A binder at this site had to satisfy two kinds of chemistry at once: a helical surface with exposed aliphatic and aromatic side chains, and a polar border carrying both acids and bases. The target was an archaeal EAL domain-containing protein, possibly just one domain of it, and the binder was an antibody Fv. All structures and binding effects were computational predictions, with no experimental measurements used.

Target sequence: MSTYKVVFHLYEFKRSQIALSYIHNLFDDLGMDQVDFELVLNGSGVKLMKKESRFKSFLNNIAKRGVTFAVCANSLDDLGIEEEELLDFAEIVSAGVSELVKKQNQGWAYVKP

Starting Fv: VH: QVQLVQSGAEVKKPGSSVKVSCKASGGNVRKFIISWVRQAPGQGLEWMGWIRANKGTRNYAQKFQGRVIITADESSNTAYMELNSLKSEDTAVYYCAKQQLTITLTPNNISYTITFIWGQGTMVTVSS VL: DIVLTQTPLSLPVSLGDQASISCRSSQSLLYDDGTNQLHWYLQKPGQSPKLLIYKASNRFSGVPDRFSGSGSGTDFTLKISRVEAEDLGVYFCSQVDDDLVLTFGAGTKLELK

Predicted starting complex, target first:
């Protein structure tokens, strides 16, 4: 069966709940098993991946089921957030912008909630 | 909906190994989280481990660490549980189960429910 | 690891009786989304377990309303208001933790006196 490939972009932390609702809608409509999914976080969006995130249990569950979370290292530096403050499944990338470019060049559909 | 069909009953001698199969009737078994659970006669359910093969991740219960191998094969769409160095106390019905995630939105929250699709069970009898 | 302790282990009843089964967790099952991730299953002889109640108090599709679940945190209860013959079997509480480790209580056998 075909697998959809989707990269979501979260730039602003305040849009976290909207982004998660879009993830829900995507998975509900297409089926989670039918989607390869990555969320790229930069700007204040990286705050979603802090250990005190109120979405921690949900994020952990979808991470265990194959969702990847790419966190921009430059954004962490700008905000003074250390790697140890992040959820353990967060994947640090050198630049969020570069990760978005790479995924789109690999044929992933881009969505910015 | 995915269905899981397991291999037939087996009789084994102590010290040998058993490999139980769990064929999925849909989806891609390597993308599933497949859990293995056993139940000795008249006893409760005991979790053995899980696998998510396409991510190379797995987790085994400490009791079975070193004796259990859980795998998944995409070409046959089948998961396997191999238990080595069998003892009489390994006599049990062995179940595979696919984890299901259901996501629920409310106006300020997102939550989930984890449920299971179960195989029919495979009786493994270990006796001399 | 989380330990689930069920009481009683055997519950003899007459048809029409009320039944009550307790499950205690060694750690809180109240998650950051406000839900209790404790589930109840019924297993009849020769069958795999079937879901009755999810997230402490929600009846699964097709489960009669004589079944109800309650509790929060570490203490949970399953009640059957009037036991019928098809309710006989073994009841398990269950949970899945953040590492997707699946834990069961030892079971409560609901059986005729």
């Amino acid at each position: 069966m075909s697998t959809y490939k989707v990269v979501f972009h979260l730039y602003e932390f305040k849009r976290s709940q909207i982004a998660l609702s879009y993830i829900h809608n995507l998975f509900d409509d297409l089926g989670m098993d039918q989607v390869d999914f990555e969320l790229v976080l930069n700007g204040s969006g990286v705050k979603l991946m802090k250990k005190e995130s109120r979405f921690k249990s949900f994020l952990n569950n979808i991470a265990k089921r194959g969702v990847t979370f790419a966190v921009c290292a430059n954004s962490l530096d700008d905000l003074g957030i250390e790697e140890e403050e992040l959820l353990d499944f967060a994947e640090i990338v050198s630049a969020g912008v570069s990760e978005l470019v790479k995924k789109q060049n690999q044929g992933w559909a881009y969505v910015k909630p | 909906q995915v269905q899981l069909v397991q291999s037939g009953a087996e009789v084994k001698k102590p010290g040998s190994s058993v490999k139980v199969s769990c064929k999925a009737s849909g989806g891609n078994v390597r993308k599933f989280i497949i859990s293995w659970v056993r139940q000795a006669p008249g006893q409760g359910l005991e979790w053995m481990g899980w696998i998510r093969a396409n991510k190379g991740t797995r987790n085994y219960a400490q009791k079975f660490q070193g004796r259990v191998i859980i795998t998944a094969d995409e070409s046959s769409n089948t998961a396997y549980m191999e238990l080595n160095s069998l003892k009489s106390e390994d006599t049990a019905v062995y179940y595979c189960a696919k984890q299901q995630l259901t996501i629920t939105l409310t106006p300020n929250n997102i939550s989930y429910t984890i449920t299971f699709i179960w195989g029919q069970g495979t009786m493994v009898t270990v006796s001399s | 690891d989380i330990v689930l302790t069920q009481t009683p282990l055997s519950l003899p009843v007459s048809l029409g009786d009320q039944a009550s089964i307790s499950c205690r967790s060694s750690q809180s099952l109240l998650y950051d989304d406000g839900t209790n991730q404790l589930h109840w299953y019924l297993q009849k002889p020769g069958q795999s377990p079937k879901l009755l109640i999810y997230k402490a108090s929600n009846r699964f599709s097709g489960v009669p309303d004589r079944f109800s679940g309650s509790g929060s945190g570490t203490d949970f209860t399953l009640k059957i208001s009037r036991v019928e013959a098809e309710d006989l079997g073994v009841y398990f509480c269950s949970q899945v933790d953040d590492d997707l480790v699946l834990t069961f209580g030892a079971g409560t056998k609901l059986e005729l006196k």

HC and LC mark the binder's heavy and light chains, each numbered sequentially, and residues without a prefix belong to the target. In the starting model, the HC CDR3 loop lay across L20, H24, F55 and F58. HC K98 paired with D33, LC D99 paired with K64, and several HC side chains gathered around R65. Each mutant was built on and compared with the template, the best design up to that point.

## Mutant 1

HC F32->K, HC I114->E and LC D32->Y sharply reduced predicted binding. No reliable pose emerged. In the template, HC F32 rested against D33, HC I114 grazed N61 and R65, and LC D32 hydrogen-bonded to S57 and the K56–S57 backbone. A bulky tyrosine may have fitted that polar niche poorly.

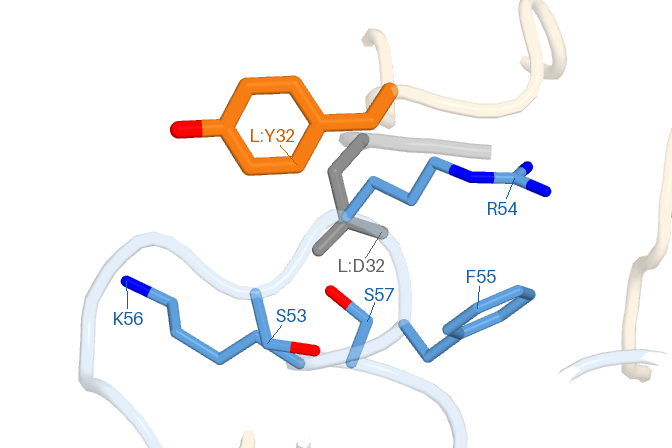
LC D32->Y, laid onto the earlier design's pose near K56 and S57, with the old side chain gray, the new one orange and target residues blue. In every panel, a dashed line is a polar contact in that particular model; the discussion ignores those that don't recur across predictions.

## Mutant 2

With HC I33->L and LC D98->Q, predicted affinity increased, and this became the template. LC D98 had bonded to N60 through its backbone alone. The longer, neutral glutamine kept that bond, added a side-chain hydrogen bond and leaned against S57, a plausible source of the gain. HC L33 only brushed K64 and R65, whereas isoleucine had sat against R65.

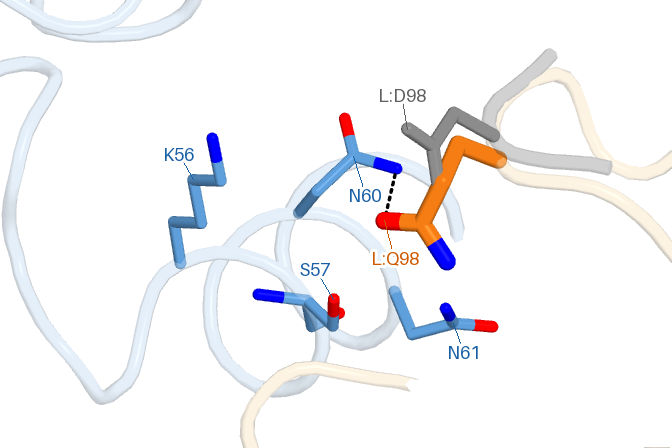
LC D98->Q beside S57 and N60.

## Mutant 3

Predicted binding was reduced by HC N109->E and HC Y112->W. HC E109 gave up the asparagine's contact with F55. HC W112 still covered S57, F58 and N61, but hydrogen-bonded to S57 instead of N61. HC I103 also lost F27, suggesting that the loop had settled differently.

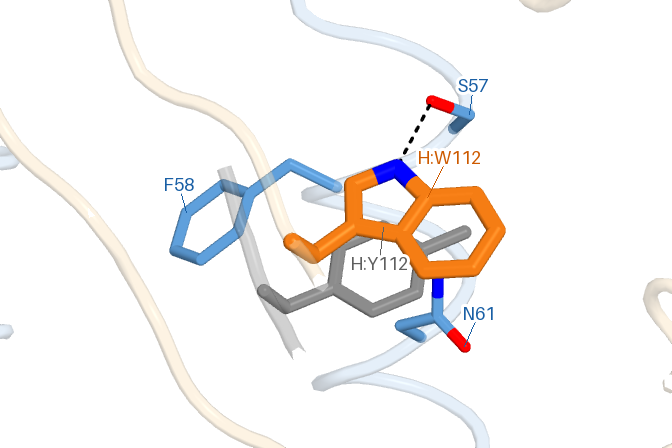
HC Y112->W with S57, F58 and N61.

## Mutant 4

HC Q99->Y, LC Y31->W and LC D99->R caused a large decrease in predicted affinity. The complex could not be modelled with confidence. HC Q99 had hydrogen-bonded to R65, while LC Y31 and LC D99 lay at the fringes of S57 and K64. Replacing the glutamine, or placing a positive charge near K64, could each have been costly.

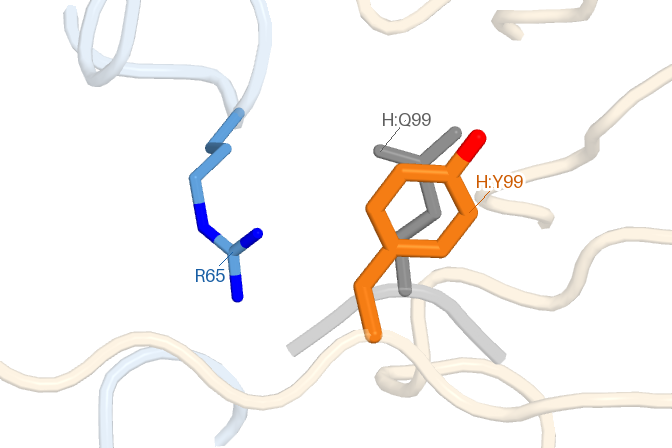
HC Q99->Y near R65.

## Mutant 5

The combination of HC N108->S, HC I110->M and LC L100->Y greatly reduced predicted binding. Its pose was uncertain. HC N108 had made a backbone bond to R54, HC I110 had nestled among L20, F55 and F58, and LC L100 had lain along K64 and R65. Reshaping both hydrophobic contacts may have spoiled the fit.

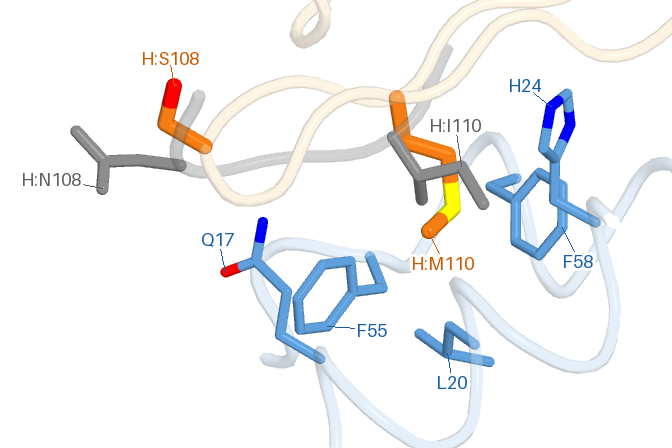
HC I110->M and HC N108->S near L20, F55 and F58.

## Mutant 6

Predicted affinity decreased steeply with HC P107->I and HC Y112->R. No dependable binding mode was found. HC P107 had hardly reached Q17, though its ring may have constrained the loop. Arginine removed the aromatic face that HC Y112 had presented to S57, F58 and N61.

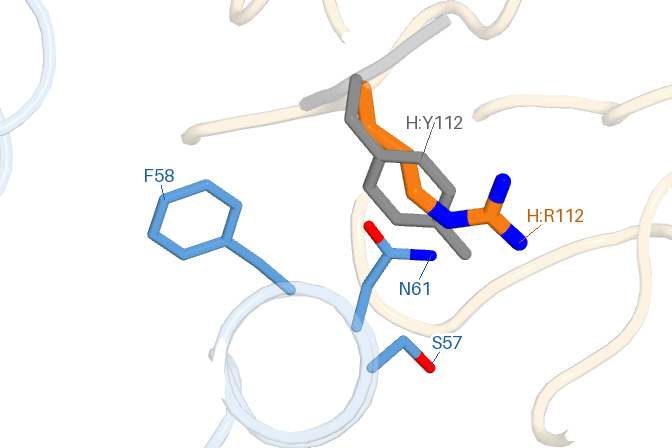
HC Y112->R near S57, F58 and N61.

## Mutant 7

HC N28->I and HC K31->R improved predicted binding and were carried forward. HC I28 gave M1 a nonpolar partner where asparagine had made no lasting contact. HC R31 preserved the salt bridge that lysine had formed to D36 in the template, and also lay against T3. HC Q99 gained a backbone bond to R65. Broader coverage of the target's N-terminus probably helped.

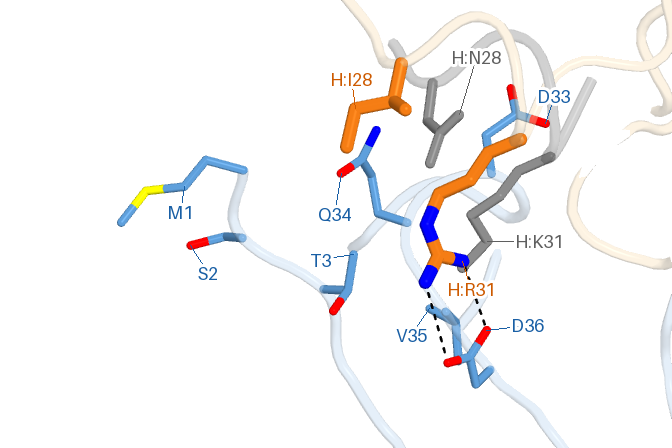
HC K31->R and HC N28->I with M1, T3 and D36.

## Mutant 8

For HC I103->V with LC L100->W, predicted binding was strongly reduced. The model gave no trustworthy pose. HC I103 had contacted H24, F27 and F58, which the shorter valine might not span. Tryptophan may also have been too large for the place LC L100 held along K64 and R65.

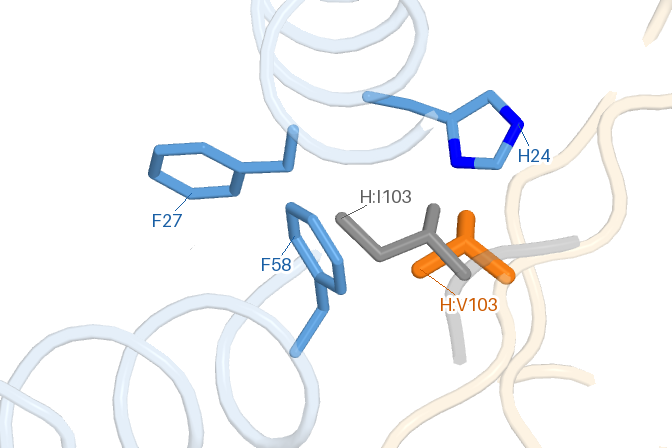
HC I103->V near H24, F27 and F58.

## Mutant 9

LC Q98->Y and LC L100->T decreased predicted affinity. LC Y98 reached D88 with a new hydrogen bond but lacked the glutamine's side-chain bond to N60. The smaller LC T100 kept K64 and lost R65. The salt bridge from LC D99 to K64 also disappeared, so the losses apparently outweighed the new contacts.

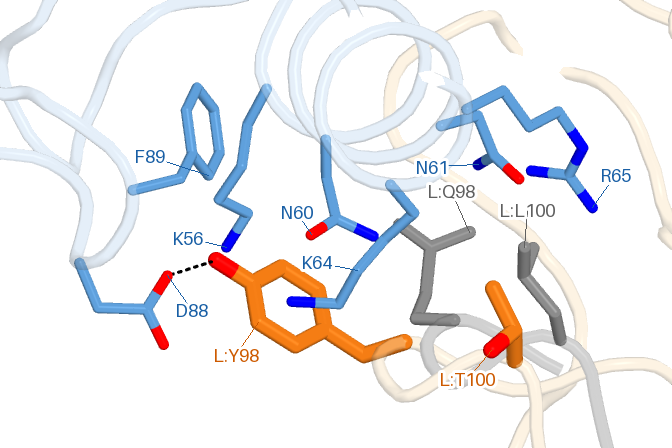
LC Q98->Y and LC L100->T with N60, K64, R65 and D88.

## Mutant 10

Predicted binding was reduced after HC R31->Q and LC D99->E. LC E99 maintained the salt bridge to K64. The neutral HC Q31 hydrogen-bonded to T3 and touched D33 but no longer paired with D36, making that lost charge interaction the likelier cause.

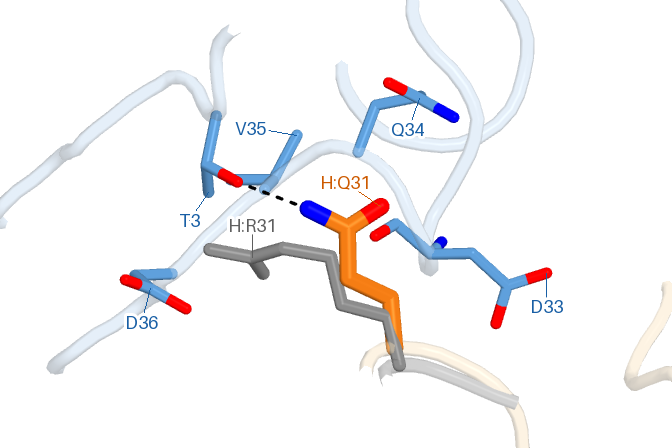
HC R31->Q with T3, D33 and D36.

## Mutant 11

A large decrease in predicted affinity followed HC F32->W, HC I110->F and LC L100->A. HC W32 stayed against D33, and HC F110 added S21 to the isoleucine's contacts. However, HC I103 lost F27, perhaps displaced by the larger neighbor, and LC A100 lost K64 and scarcely reached R65.

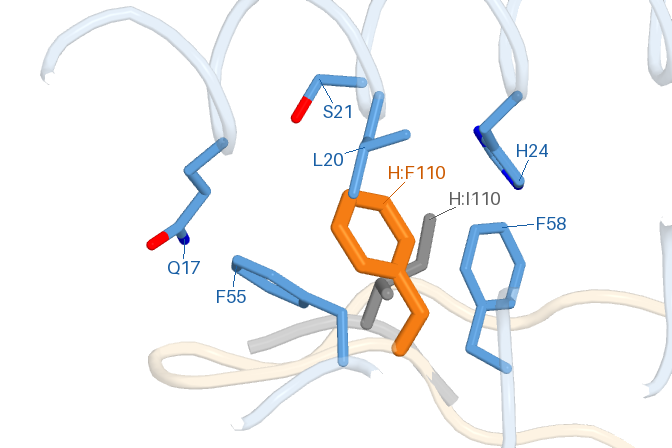
HC I110->F among L20, S21, F55 and F58.

## Mutant 12

HC K98->Y, HC N108->R and HC Y112->H reduced predicted binding by a wide margin. HC Y98 exchanged the D33 salt bridge for a neutral hydrogen bond. The smaller ring of HC H112 held N61 but lost S57 and F58. HC R108 kept the backbone bond to R54, so the other mutations seemed the likelier culprits.

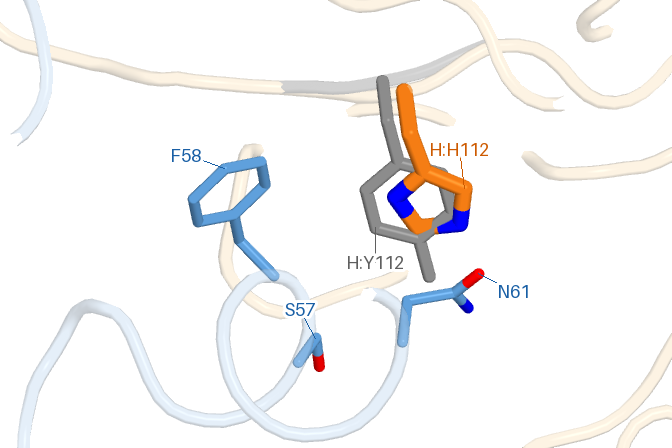
HC Y112->H with S57, F58 and N61.

## Mutant 13

With HC F32->L and LC L100->F, predicted affinity decreased. Both new side chains kept their partners, D33 for HC L32 and K64 and R65 for LC F100. Elsewhere, HC Q99 lost its backbone bond to R65 and HC L101 left N61, but new hydrogen bonds formed too, so the contacts offered no clear explanation.

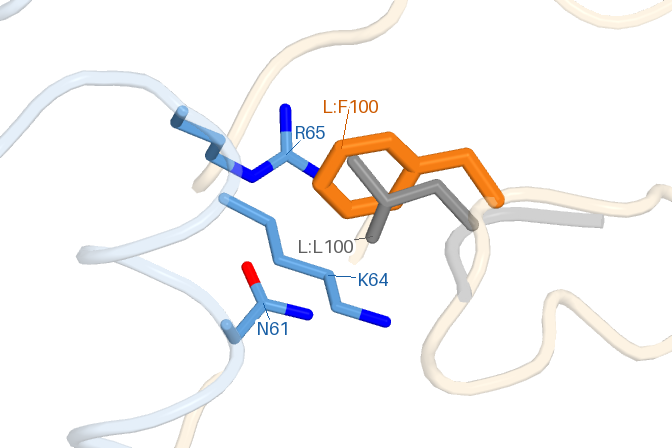
LC L100->F beside K64 and R65.

## Mutant 14

Predicted binding was improved by HC R30->V, HC R52->L and HC N108->G, which entered the template together. HC L52 stayed against R65, though without the arginine's hydrogen bond to its backbone. Neither residue at HC position 30 engaged the target, and HC G108 retained the backbone bond to R54. HC R31 gained contact with D33. Removing a positive charge beside R65 may have eased repulsion, but no mutation was tested alone.

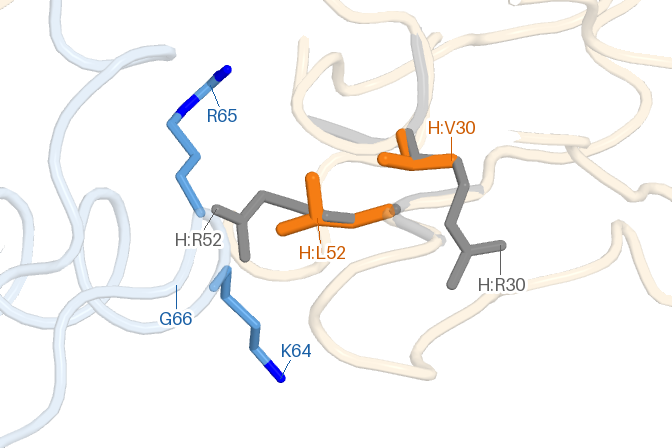
HC R52->L and HC R30->V, shown with K64, R65 and G66.

## Mutant 15

HC G26->I, HC F32->K and HC K55->Y greatly decreased predicted affinity. HC K32 formed a salt bridge to D33, HC Y55 kept G66 and added a hydrogen bond to D36, and HC I26 remained clear of the target. Despite these polar additions, HC L101 lost N61 and HC Y112 lost its hydrogen bond to it, hinting that the central loop had shifted.

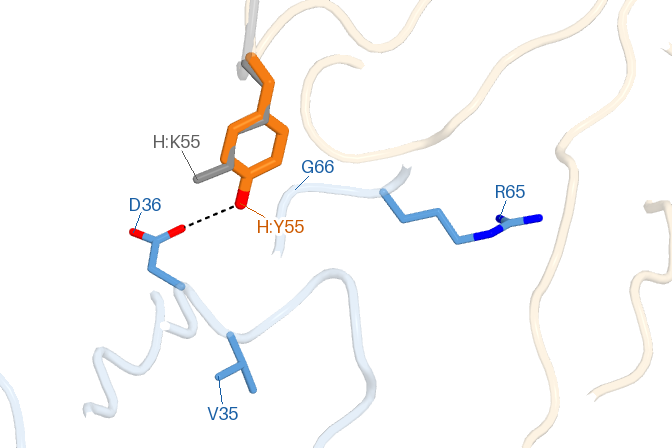
HC K55->Y with D36 and G66.

## Mutant 16

HC G26->W and HC I28->V left predicted binding essentially unchanged, and the template was kept. HC W26, like glycine, made no persistent target contact. HC V28 met M1 as isoleucine had, suggesting that either branched side chain served there.

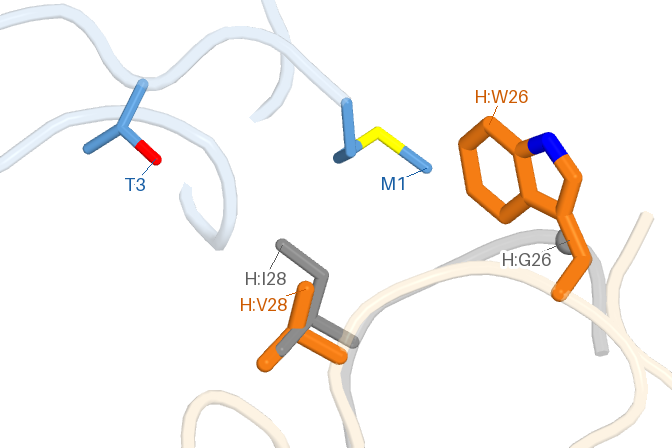
HC I28->V and HC G26->W, shown with M1 and T3.

## Mutant 17

Predicted affinity decreased with HC R31->H, HC Q100->E and HC L101->T. HC H31 kept D33 but lost T3 and the D36 salt bridge. HC E100 brought a negative charge close to D33, probably a repulsive pairing. HC T101 touched M32 and hydrogen-bonded to R65, but gave up the leucine's nonpolar contacts with N61 and R65.

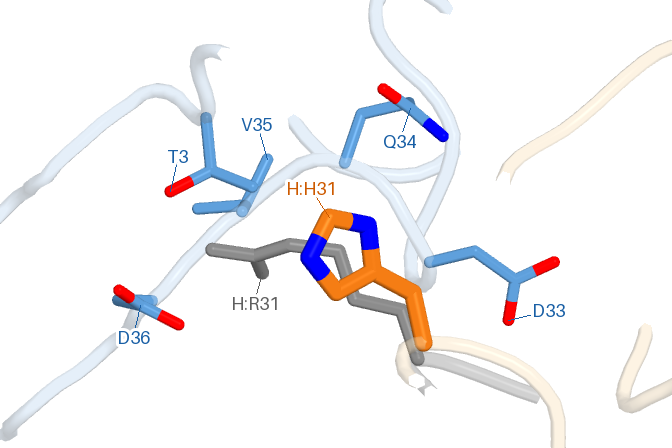
HC R31->H with T3, D33 and D36.

## The resulting design

Mutant 14 was the best overall, with a confidently modelled interface and greatly improved predicted binding over the start. It carried HC N28->I, HC R30->V, HC K31->R, HC I33->L, HC R52->L, HC N108->G and LC D98->Q.

Final Fv: VH: QVQLVQSGAEVKKPGSSVKVSCKASGGIVVRFLISWVRQAPGQGLEWMGWILANKGTRNYAQKFQGRVIITADESSNTAYMELNSLKSEDTAVYYCAKQQLTITLTPGNISYTITFIWGQGTMVTVSS VL: DIVLTQTPLSLPVSLGDQASISCRSSQSLLYDDGTNQLHWYLQKPGQSPKLLIYKASNRFSGVPDRFSGSGSGTDFTLKISRVEAEDLGVYFCSQVDQDLVLTFGAGTKLELK

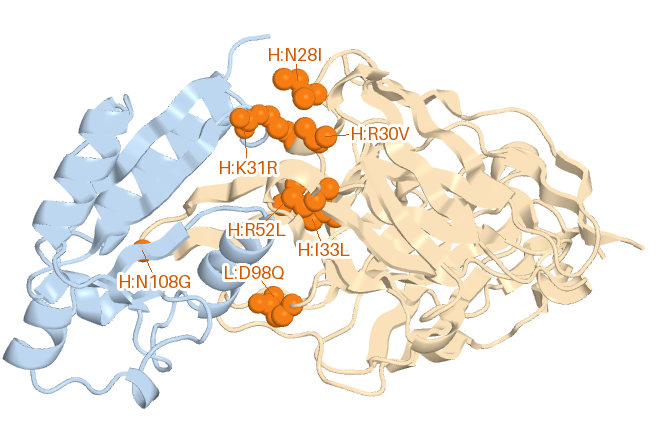
The final complex, with the target pale blue, the binder pale orange and side chains that differ from the start as orange spheres.

Because mutations always came in groups, preferences at single positions remained inferences. On the hydrophobic surface, the predictions favored branched aliphatic side chains: HC I103 against H24, F27 and F58, HC L105 against S21 and H24, and HC I110 among L20, F55 and F58. HC Y112 supplied both a ring for F58 and a hydrogen bond for N61. Leucines at HC 52, HC 101 and LC 100 lined R65, while HC Q99 hydrogen-bonded to it.

Around the border, they favored complementary charges, with HC R31 facing D36, HC K98 facing D33 and LC D99 facing K64. They also favored an acid at LC 32 for the K56–S57 backbone, glutamine at LC 98 for N60, phenylalanine at HC 32 against D33, and isoleucine or valine at HC 28 for M1.

The predictions argued against losing the salt bridges, placing like charges near D33, K64 or R65, and replacing HC I103, HC I110, HC Y112 or LC L100. Extra bulk or a new polar contact was not favored when established contacts were lost along with it.